A binder for this site has to cover greasy side chains while satisfying the polar groups around them. The target, cellular retinoic acid-binding protein 1-like from lampreys (Petromyzontidae), presents valine, isoleucine and phenylalanine alongside serines, basic side chains and backbone groups that can form hydrogen bonds. All structures and binding outcomes here come from computation, and none has been measured.

Target sequence: MTNFTGTWKLKTSENFEEYLHTLGVSHVTKKISTCSRPTVHISQDGDNFHIRVSSFRTAESNFTVGQEFEEDGPWQGLRLRSLVKWAGPGKLSCIQRPVSGEGQPIFWTREIVNGDLVLNLTFKNVSCSRVFAKTQETTL

Starting design, a 64-residue minibinder: MPGYNFTQKQLRRMFRYAQSLVRRIQRHEDAGEPVDPALFDGAHELVEFLVELEKRGYNPFADD

The binder meets the target mainly through two helices. The first runs past the target's Lys31, Ile32, Ser36 and Arg37, and the second reaches from the target's Arg57 to its Val28. Each mutant is built on the best design so far and compared with it.

## Mutant 1: positions 26 and 29

Gln26 to Asn with Glu29 to Leu: a better binder, by prediction. Both sit in the first helix. Gln26 hydrogen-bonds to the backbone of the target's Arg37, and the shorter Asn keeps that bond while adding one to the backbone of Cys35. Glu29 only grazes the target, whereas Leu rests against target Ser54 and makes a backbone hydrogen bond to Lys9. A closer fit may explain the gain, though the binder's Asp30 loses its salt bridge to Lys9. Both mutations carry forward.

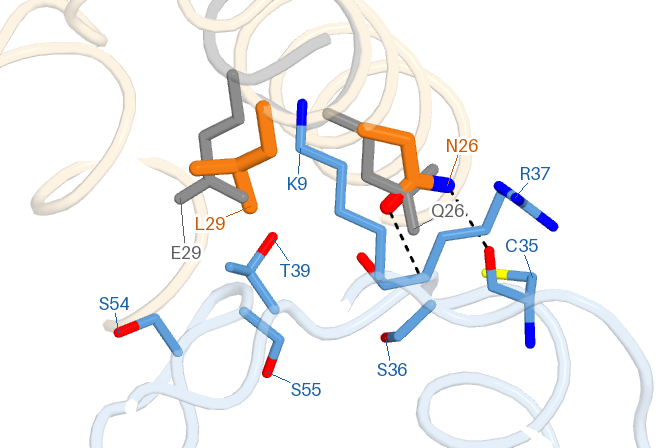
Gln26 to Asn and Glu29 to Leu near target Lys9, Cys35, Arg37 and Ser54, with old side chains gray, new ones orange and target residues blue. Only one of the repeated predictions is pictured each time, with dashes for its possible hydrogen bonds; the text counts only contacts that most of the models share.

## Mutant 2: positions 44 and 47

Predicted binding, given His44 to Tyr and Val47 to Thr, stays level. In the second helix, Tyr lies against the target's Arg57 as His does. Thr, similar in shape to Val, keeps its contacts with target Ile32 and Phe56. Neither mutation is kept.

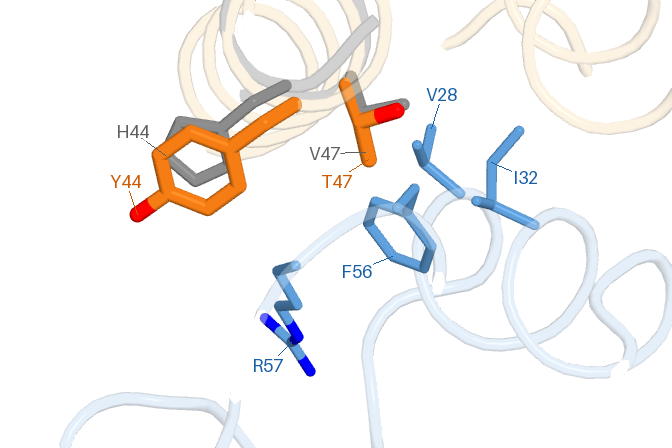
Val47 to Thr and His44 to Tyr beside target Ile32, Phe56 and Arg57.

## Mutant 3: positions 25 and 54

For Ile25 to Tyr with Glu54 to Lys, the computed verdict is strongly detrimental. Ile25 normally touches the target's Phe56. Glu54, in the second helix, hydrogen-bonds to target Ser26 and to the backbone of His27 and Val28. Lys cannot accept such bonds, and Tyr needs more room than Ile, but the mutant has no reliable docked structure to show which matters.

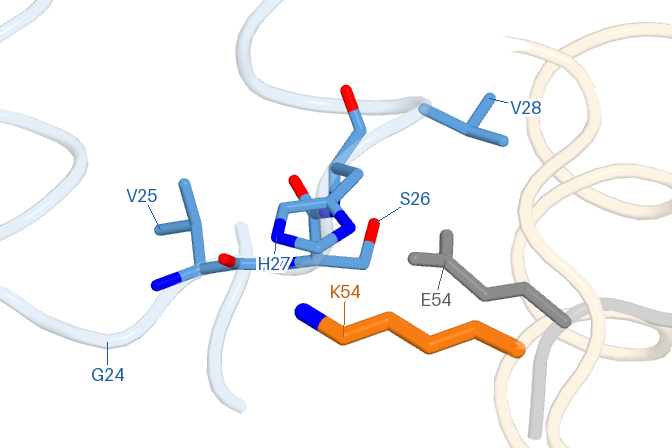
Glu54 to Lys, overlaid on the earlier design's pose, by target Ser26, His27 and Val28.

## Mutant 4: positions 22 and 54

Val22 to Ile with Glu54 to Arg: a far worse binder in the model. Val22, in the first helix, nestles against the target's Cys35, Ser36 and Phe56. Ile adds bulk there, while Arg reverses the charge at position 54. The complex cannot be modelled with confidence, so either could be responsible.

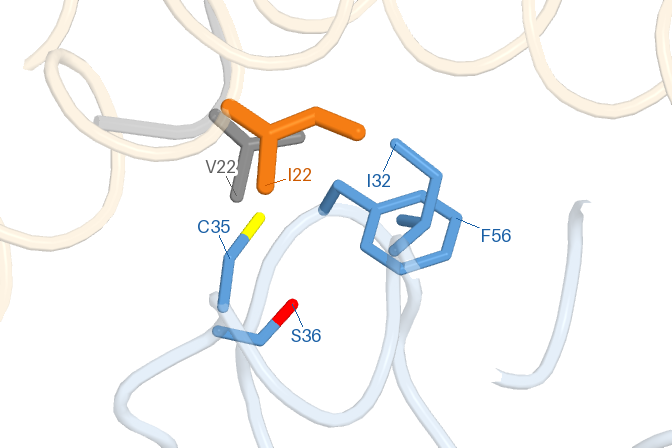
Val22 to Ile, overlaid on the earlier design's pose, among target Ile32, Cys35, Ser36 and Phe56.

## Mutant 5: positions 19 and 22

With Gln19 to Val and Val22 to Ala, expected binding holds steady. Position 19 only brushes the target's Ile32 and Cys35 either way. Ala22 gives up most of valine's packing, and the contacts do not explain why this costs so little. The best design so far keeps Gln19 and Val22.

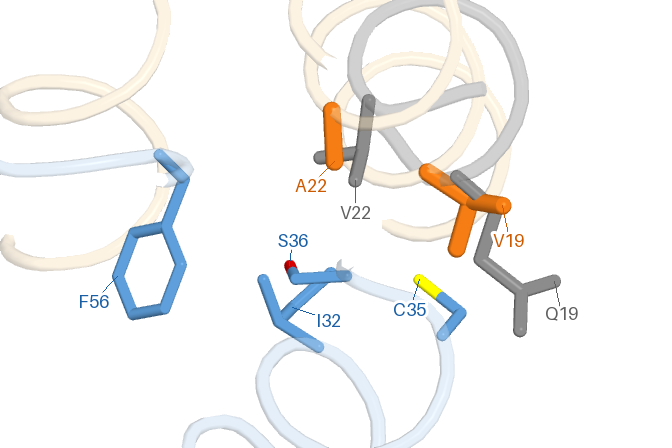
Val22 to Ala and Gln19 to Val near target Ile32, Cys35, Ser36 and Phe56.

## Mutant 6: positions 25 and 51

The variant with Ile25 to Gln and Val51 to Tyr is predicted to be severely impaired. Gln25 trades packing on the target's Phe56 for a hydrogen bond to the backbone of Ser55. In the second helix, Val51 covers target Val28, but the larger Tyr lies against Ser26 instead. Giving up nonpolar contact at both places probably outweighs the added hydrogen bonding.

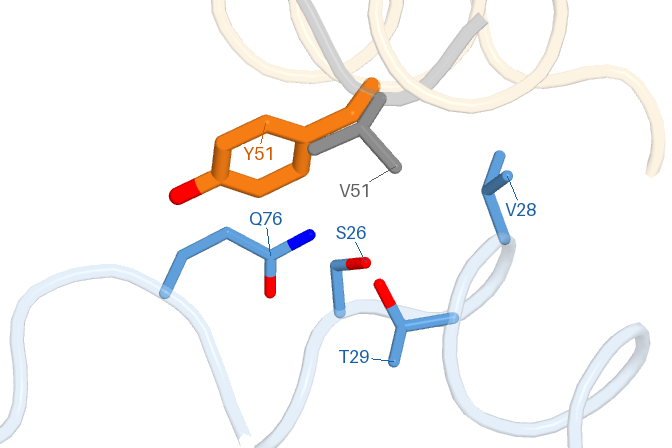
Val51 to Tyr near target Ser26, Val28 and Thr29.

## Mutant 7: positions 15 and 30

Phe15 to Glu with Asp30 to Met: a much weaker binder, as computed. In the first helix, Phe15 lies on the target's Lys31 and Ile32, while Glu finds no lasting partner. Met30 keeps the backbone hydrogen bond to target Lys9 and packs against it, but cannot replace aspartate's salt bridge to Arg37. Either loss could account for the fall.

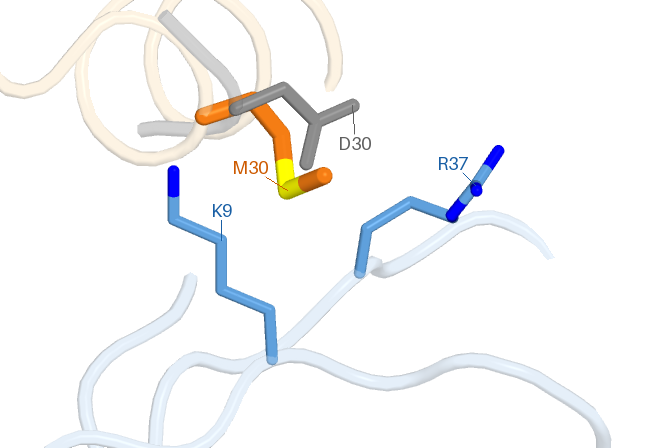
Asp30 to Met beside target Lys9 and Arg37.

## Mutant 8: positions 19 and 40

Modelled binding rises with Gln19 to Glu and Phe40 to Glu. Position 19 remains on the fringe of the target's Ile32 and Cys35. In the second helix, position 40 exchanges packing on target Phe56 for a hydrogen bond to Thr58, and the binder's Glu54 regains a bond to the side chain of target His27. These bonds may help, as may added negative charge near a basic surface. Both mutations join the best design so far.

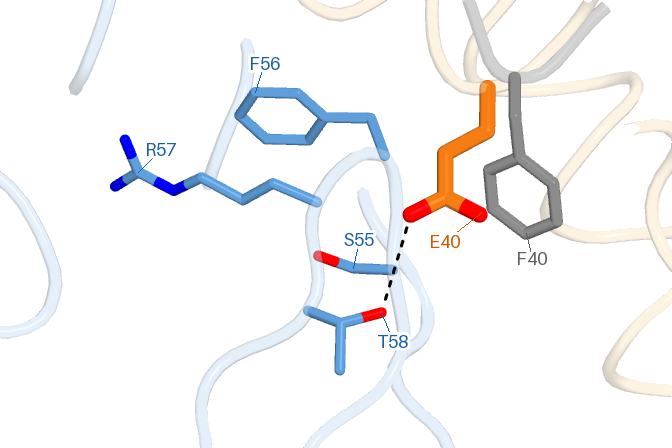
Phe40 to Glu near target Phe56, Arg57 and Thr58.

## Mutant 9: positions 18 and 54

For Ala18 to Glu with Glu54 to Gln, the prediction is a heavy loss. Ala18, in the first helix, scarcely reaches the target's Ile32, and Glu presses a charge against that nonpolar residue. Gln54 keeps its hydrogen bond to the backbone of target Val28 but loses those to Ser26 and His27. An amide has one accepting oxygen to a carboxylate's two, which may be why it does less here.

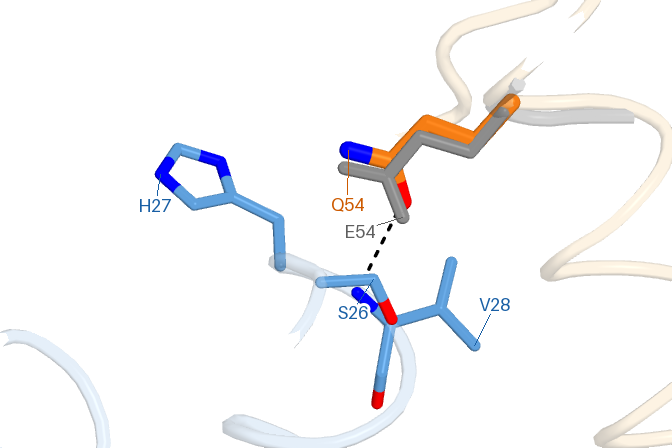
Glu54 to Gln beside target Ser26, His27 and Val28.

## Mutant 10: positions 12 and 34

Arg12 to Lys with Pro34 to Ala: essentially no change in predicted binding. Neither position, one in the first helix and one in the following loop, makes sustained contact with the target before or after. The mutations are set aside.

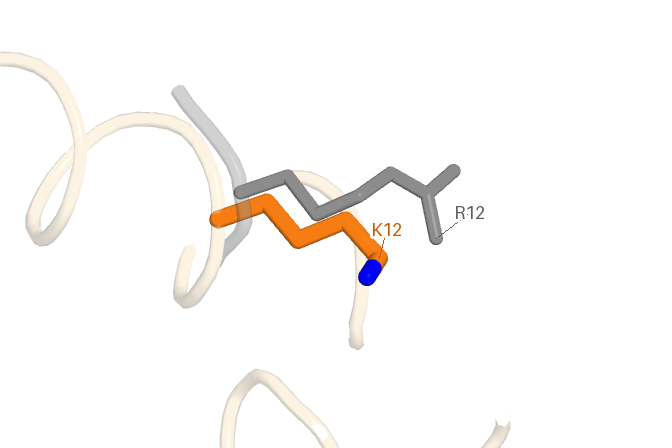
Arg12 to Lys, with no target residue near enough to draw.

## Mutant 11: positions 15 and 26

Given Phe15 to Trp and Asn26 to His, computed binding drops sharply. Trp keeps phenylalanine's contacts with the target's Lys31 and Ile32. His26 still bonds to the backbone of target Arg37 and now touches Ser55, but loses the bond to Cys35. The binder's Val22, Leu29 and Glu40 each lose a contact too, suggesting that one or both larger rings disturb the fit.

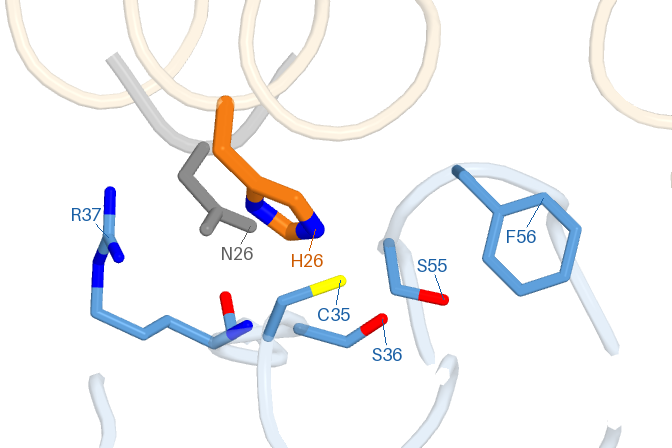
Asn26 to His near target Cys35, Ser36, Arg37 and Ser55.

## Mutant 12: positions 40 and 61

The model finds Glu40 to Lys with Phe61 to Leu inconsequential. Lys40 keeps the hydrogen bond to the target's Thr58 and adds packing on Phe56 and Arg57, so negative charge seems dispensable at this position. Leu61, in the binder's tail, retains target His27 and Lys31 but lets go of Val28. Gains and losses may cancel, and neither mutation is adopted.

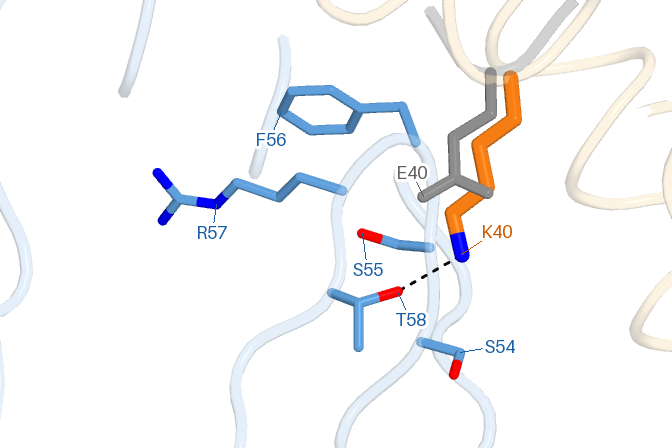
Glu40 to Lys near target Phe56, Arg57 and Thr58.

## Mutant 13: positions 32 and 54

Gly32 to Phe with Glu54 to Gln: a worse binder, according to the prediction. Gly32, in the loop between the helices, barely reaches the target's Lys9, while Phe extends to Thr135 and Glu137. Gln54 again loses the bonds to target Ser26 and His27, holding only Val28. That loss is a likely cause, although replacing a flexible glycine could also strain the loop.

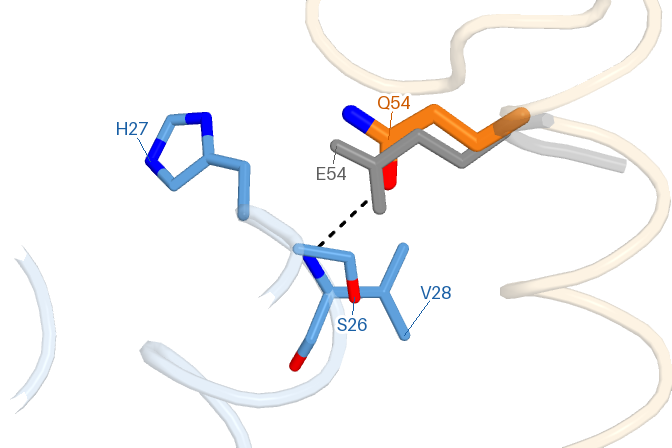
Glu54 to Gln against target Ser26, His27 and Val28.

## Mutant 14: positions 40 and 50

Expected binding falls steeply with Glu40 to Phe and Leu50 to Asp. Position 40 gives up the target's Thr58 and returns to Phe56. In the second helix, Leu50 covers target Val28; Asp stays against it and hydrogen-bonds to Ser26, Thr29 and the backbone of Val28 and Thr29. Meanwhile the binder's Glu54 loses its bond to the Val28 backbone, and Val47 and Val51 lose packing. The new carboxylate may be competing with Glu54, though the reversion at position 40 may also contribute.

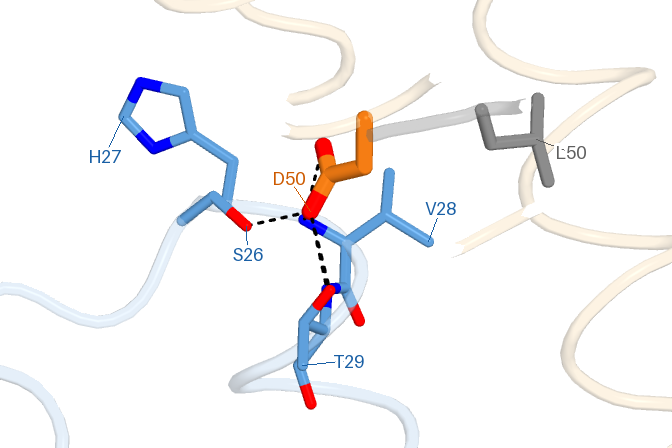
Leu50 to Asp beside target Ser26, Val28 and Thr29.

## Mutant 15: positions 19 and 22

For Glu19 to Gln with Val22 to Leu, the modelled effect is highly unfavorable. Position 19 stays peripheral. Leu22 keeps the target's Ile32 and Phe56 but loses Cys35 and Ser36. The binder's Ile25 also comes off Phe56, and Asn26 loses its bond to the backbone of target Arg37. The longer side chain plausibly props the first helix away from the surface.

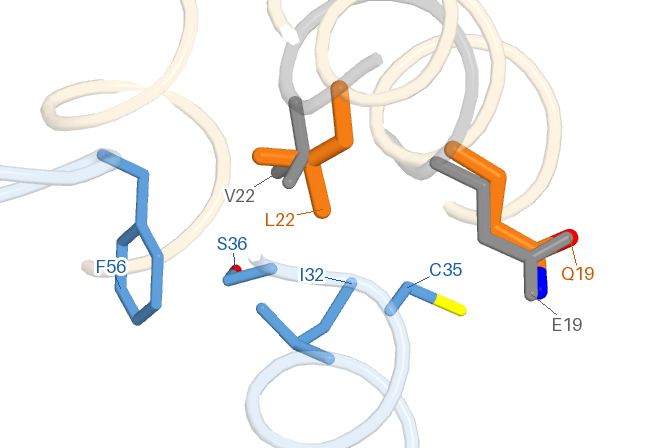
Val22 to Leu and Glu19 to Gln near target Ile32, Cys35, Ser36 and Phe56.

## Mutant 16: positions 43 and 54

Ala43 to Ser with Glu54 to Lys: a far poorer binder, by prediction. The binder docks differently. Position 43, in the second helix, now skims the target's Val28 instead of Phe56, and Lys54 lands on Cys35 with none of glutamate's hydrogen bonds. This suggests that Glu54 helps set the binder's orientation.

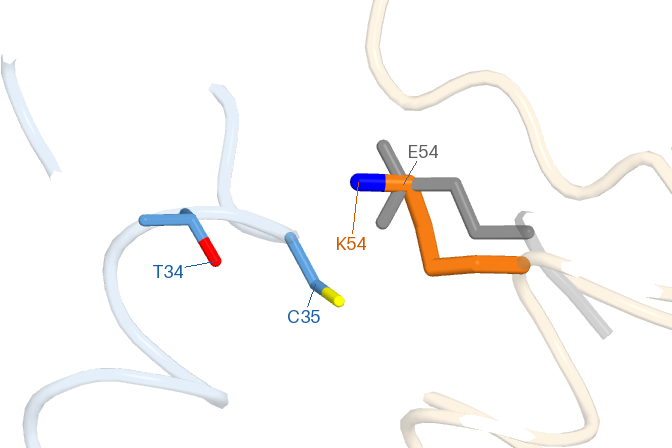
Glu54 to Lys near target Thr34 and Cys35, with the old binder overlaid on the new pose.

## Mutant 17: positions 29 and 32

Computed binding declines with Leu29 to Lys and Gly32 to Tyr. Lys29 keeps the backbone hydrogen bond to the target's Lys9 but loses the packing on Ser54 and brings like charges together. Tyr32 reaches further than Gly, touching target Lys9 and Glu137 and bonding to Thr135. These additions apparently fail to compensate, and the binder's Asp30 and Glu40 each lose a hydrogen bond.

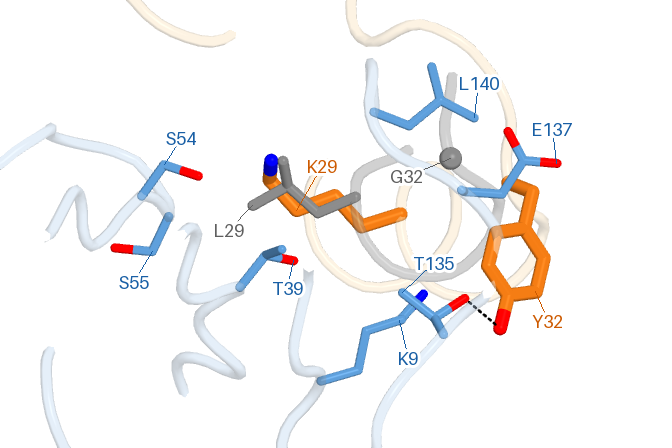
Leu29 to Lys and Gly32 to Tyr near target Lys9, Ser54, Thr135 and Glu137.

## Mutant 18: positions 22 and 54

The variant with Val22 to Phe and Glu54 to Ser is predicted to be badly weakened. No dependable binding arrangement emerges. Phe may overfill the space between the target's Ile32, Cys35, Ser36 and Phe56, and Ser is probably too short to make glutamate's bonds.

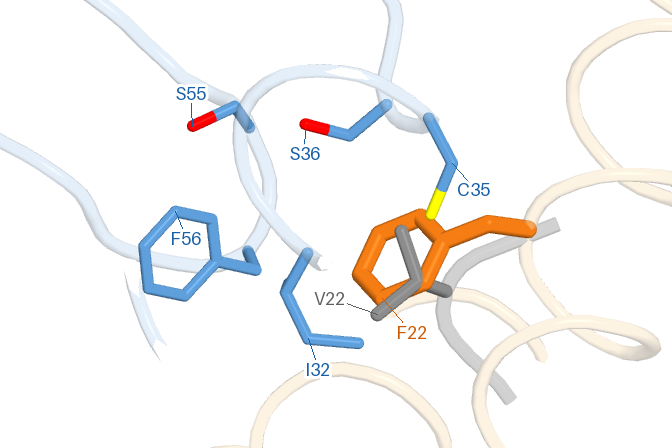
Val22 to Phe among target Ile32, Cys35, Ser36 and Phe56.

## Mutant 19: positions 44 and 54

His44 to Arg with Glu54 to Leu: a much worse binder in the model. Its placement on the target is uncertain, so chemistry is the only guide. Arg44 would put a positive charge where His meets the target's Arg57, and Leu54 has no side-chain group to bond with Ser26, His27 or Val28.

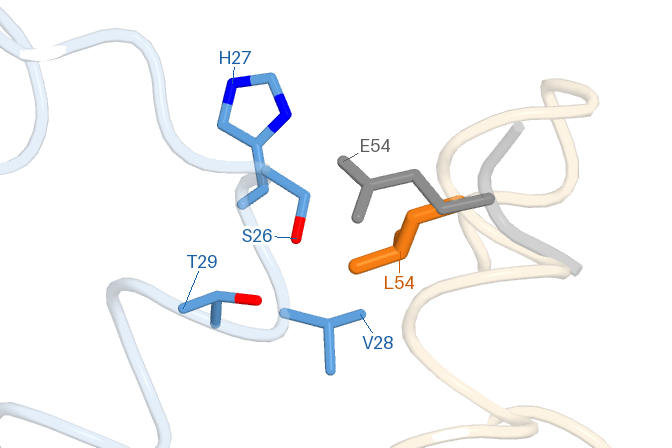
Glu54 to Leu, overlaid on the earlier design's pose, by target Ser26, His27 and Val28.

## What this target wants

The best design overall is mutant 8, which carries Gln19 to Glu, Gln26 to Asn, Glu29 to Leu and Phe40 to Glu. It is predicted to bind far better than the start, and its interface is modelled with confidence.

Final design: MPGYNFTQKQLRRMFRYAESLVRRINRHLDAGEPVDPALEDGAHELVEFLVELEKRGYNPFADD

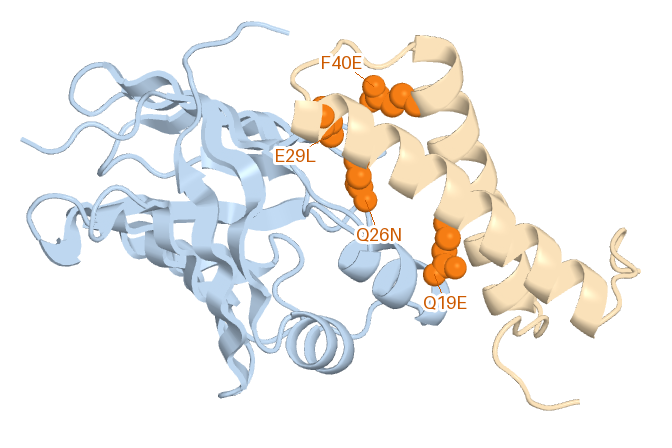
The final complex, with the target pale blue, the binder pale orange and the side chains that differ from the start as orange spheres.

Since mutations came in pairs, preferences at single positions are inferences. The predictions most consistently favor Glu at binder position 54, accepting hydrogen bonds from the target's Ser26, His27 and Val28. Every mutant replacing it fares worse, even with Gln. On the other side of the site, they favor Asn26 against the target's Cys35 and Arg37 backbone, Leu29 on Ser54, and Asp30 paired with Arg37. Binder position 40 appears to suit a long polar side chain that reaches target Thr58.

Between these polar contacts, the predictions favor nonpolar side chains that fit without crowding: Phe15 on the target's Lys31 and Ile32, Ile25 on Phe56, and Leu50 and Val51 on Val28. Binder position 22 seems to need a small residue, Val or Ala, while position 47 tolerates Val or Thr. The changes to avoid are extra bulk at 22, charges against the target's nonpolar patch, and new hydrogen bonds or loop contacts that come at the expense of the existing fit.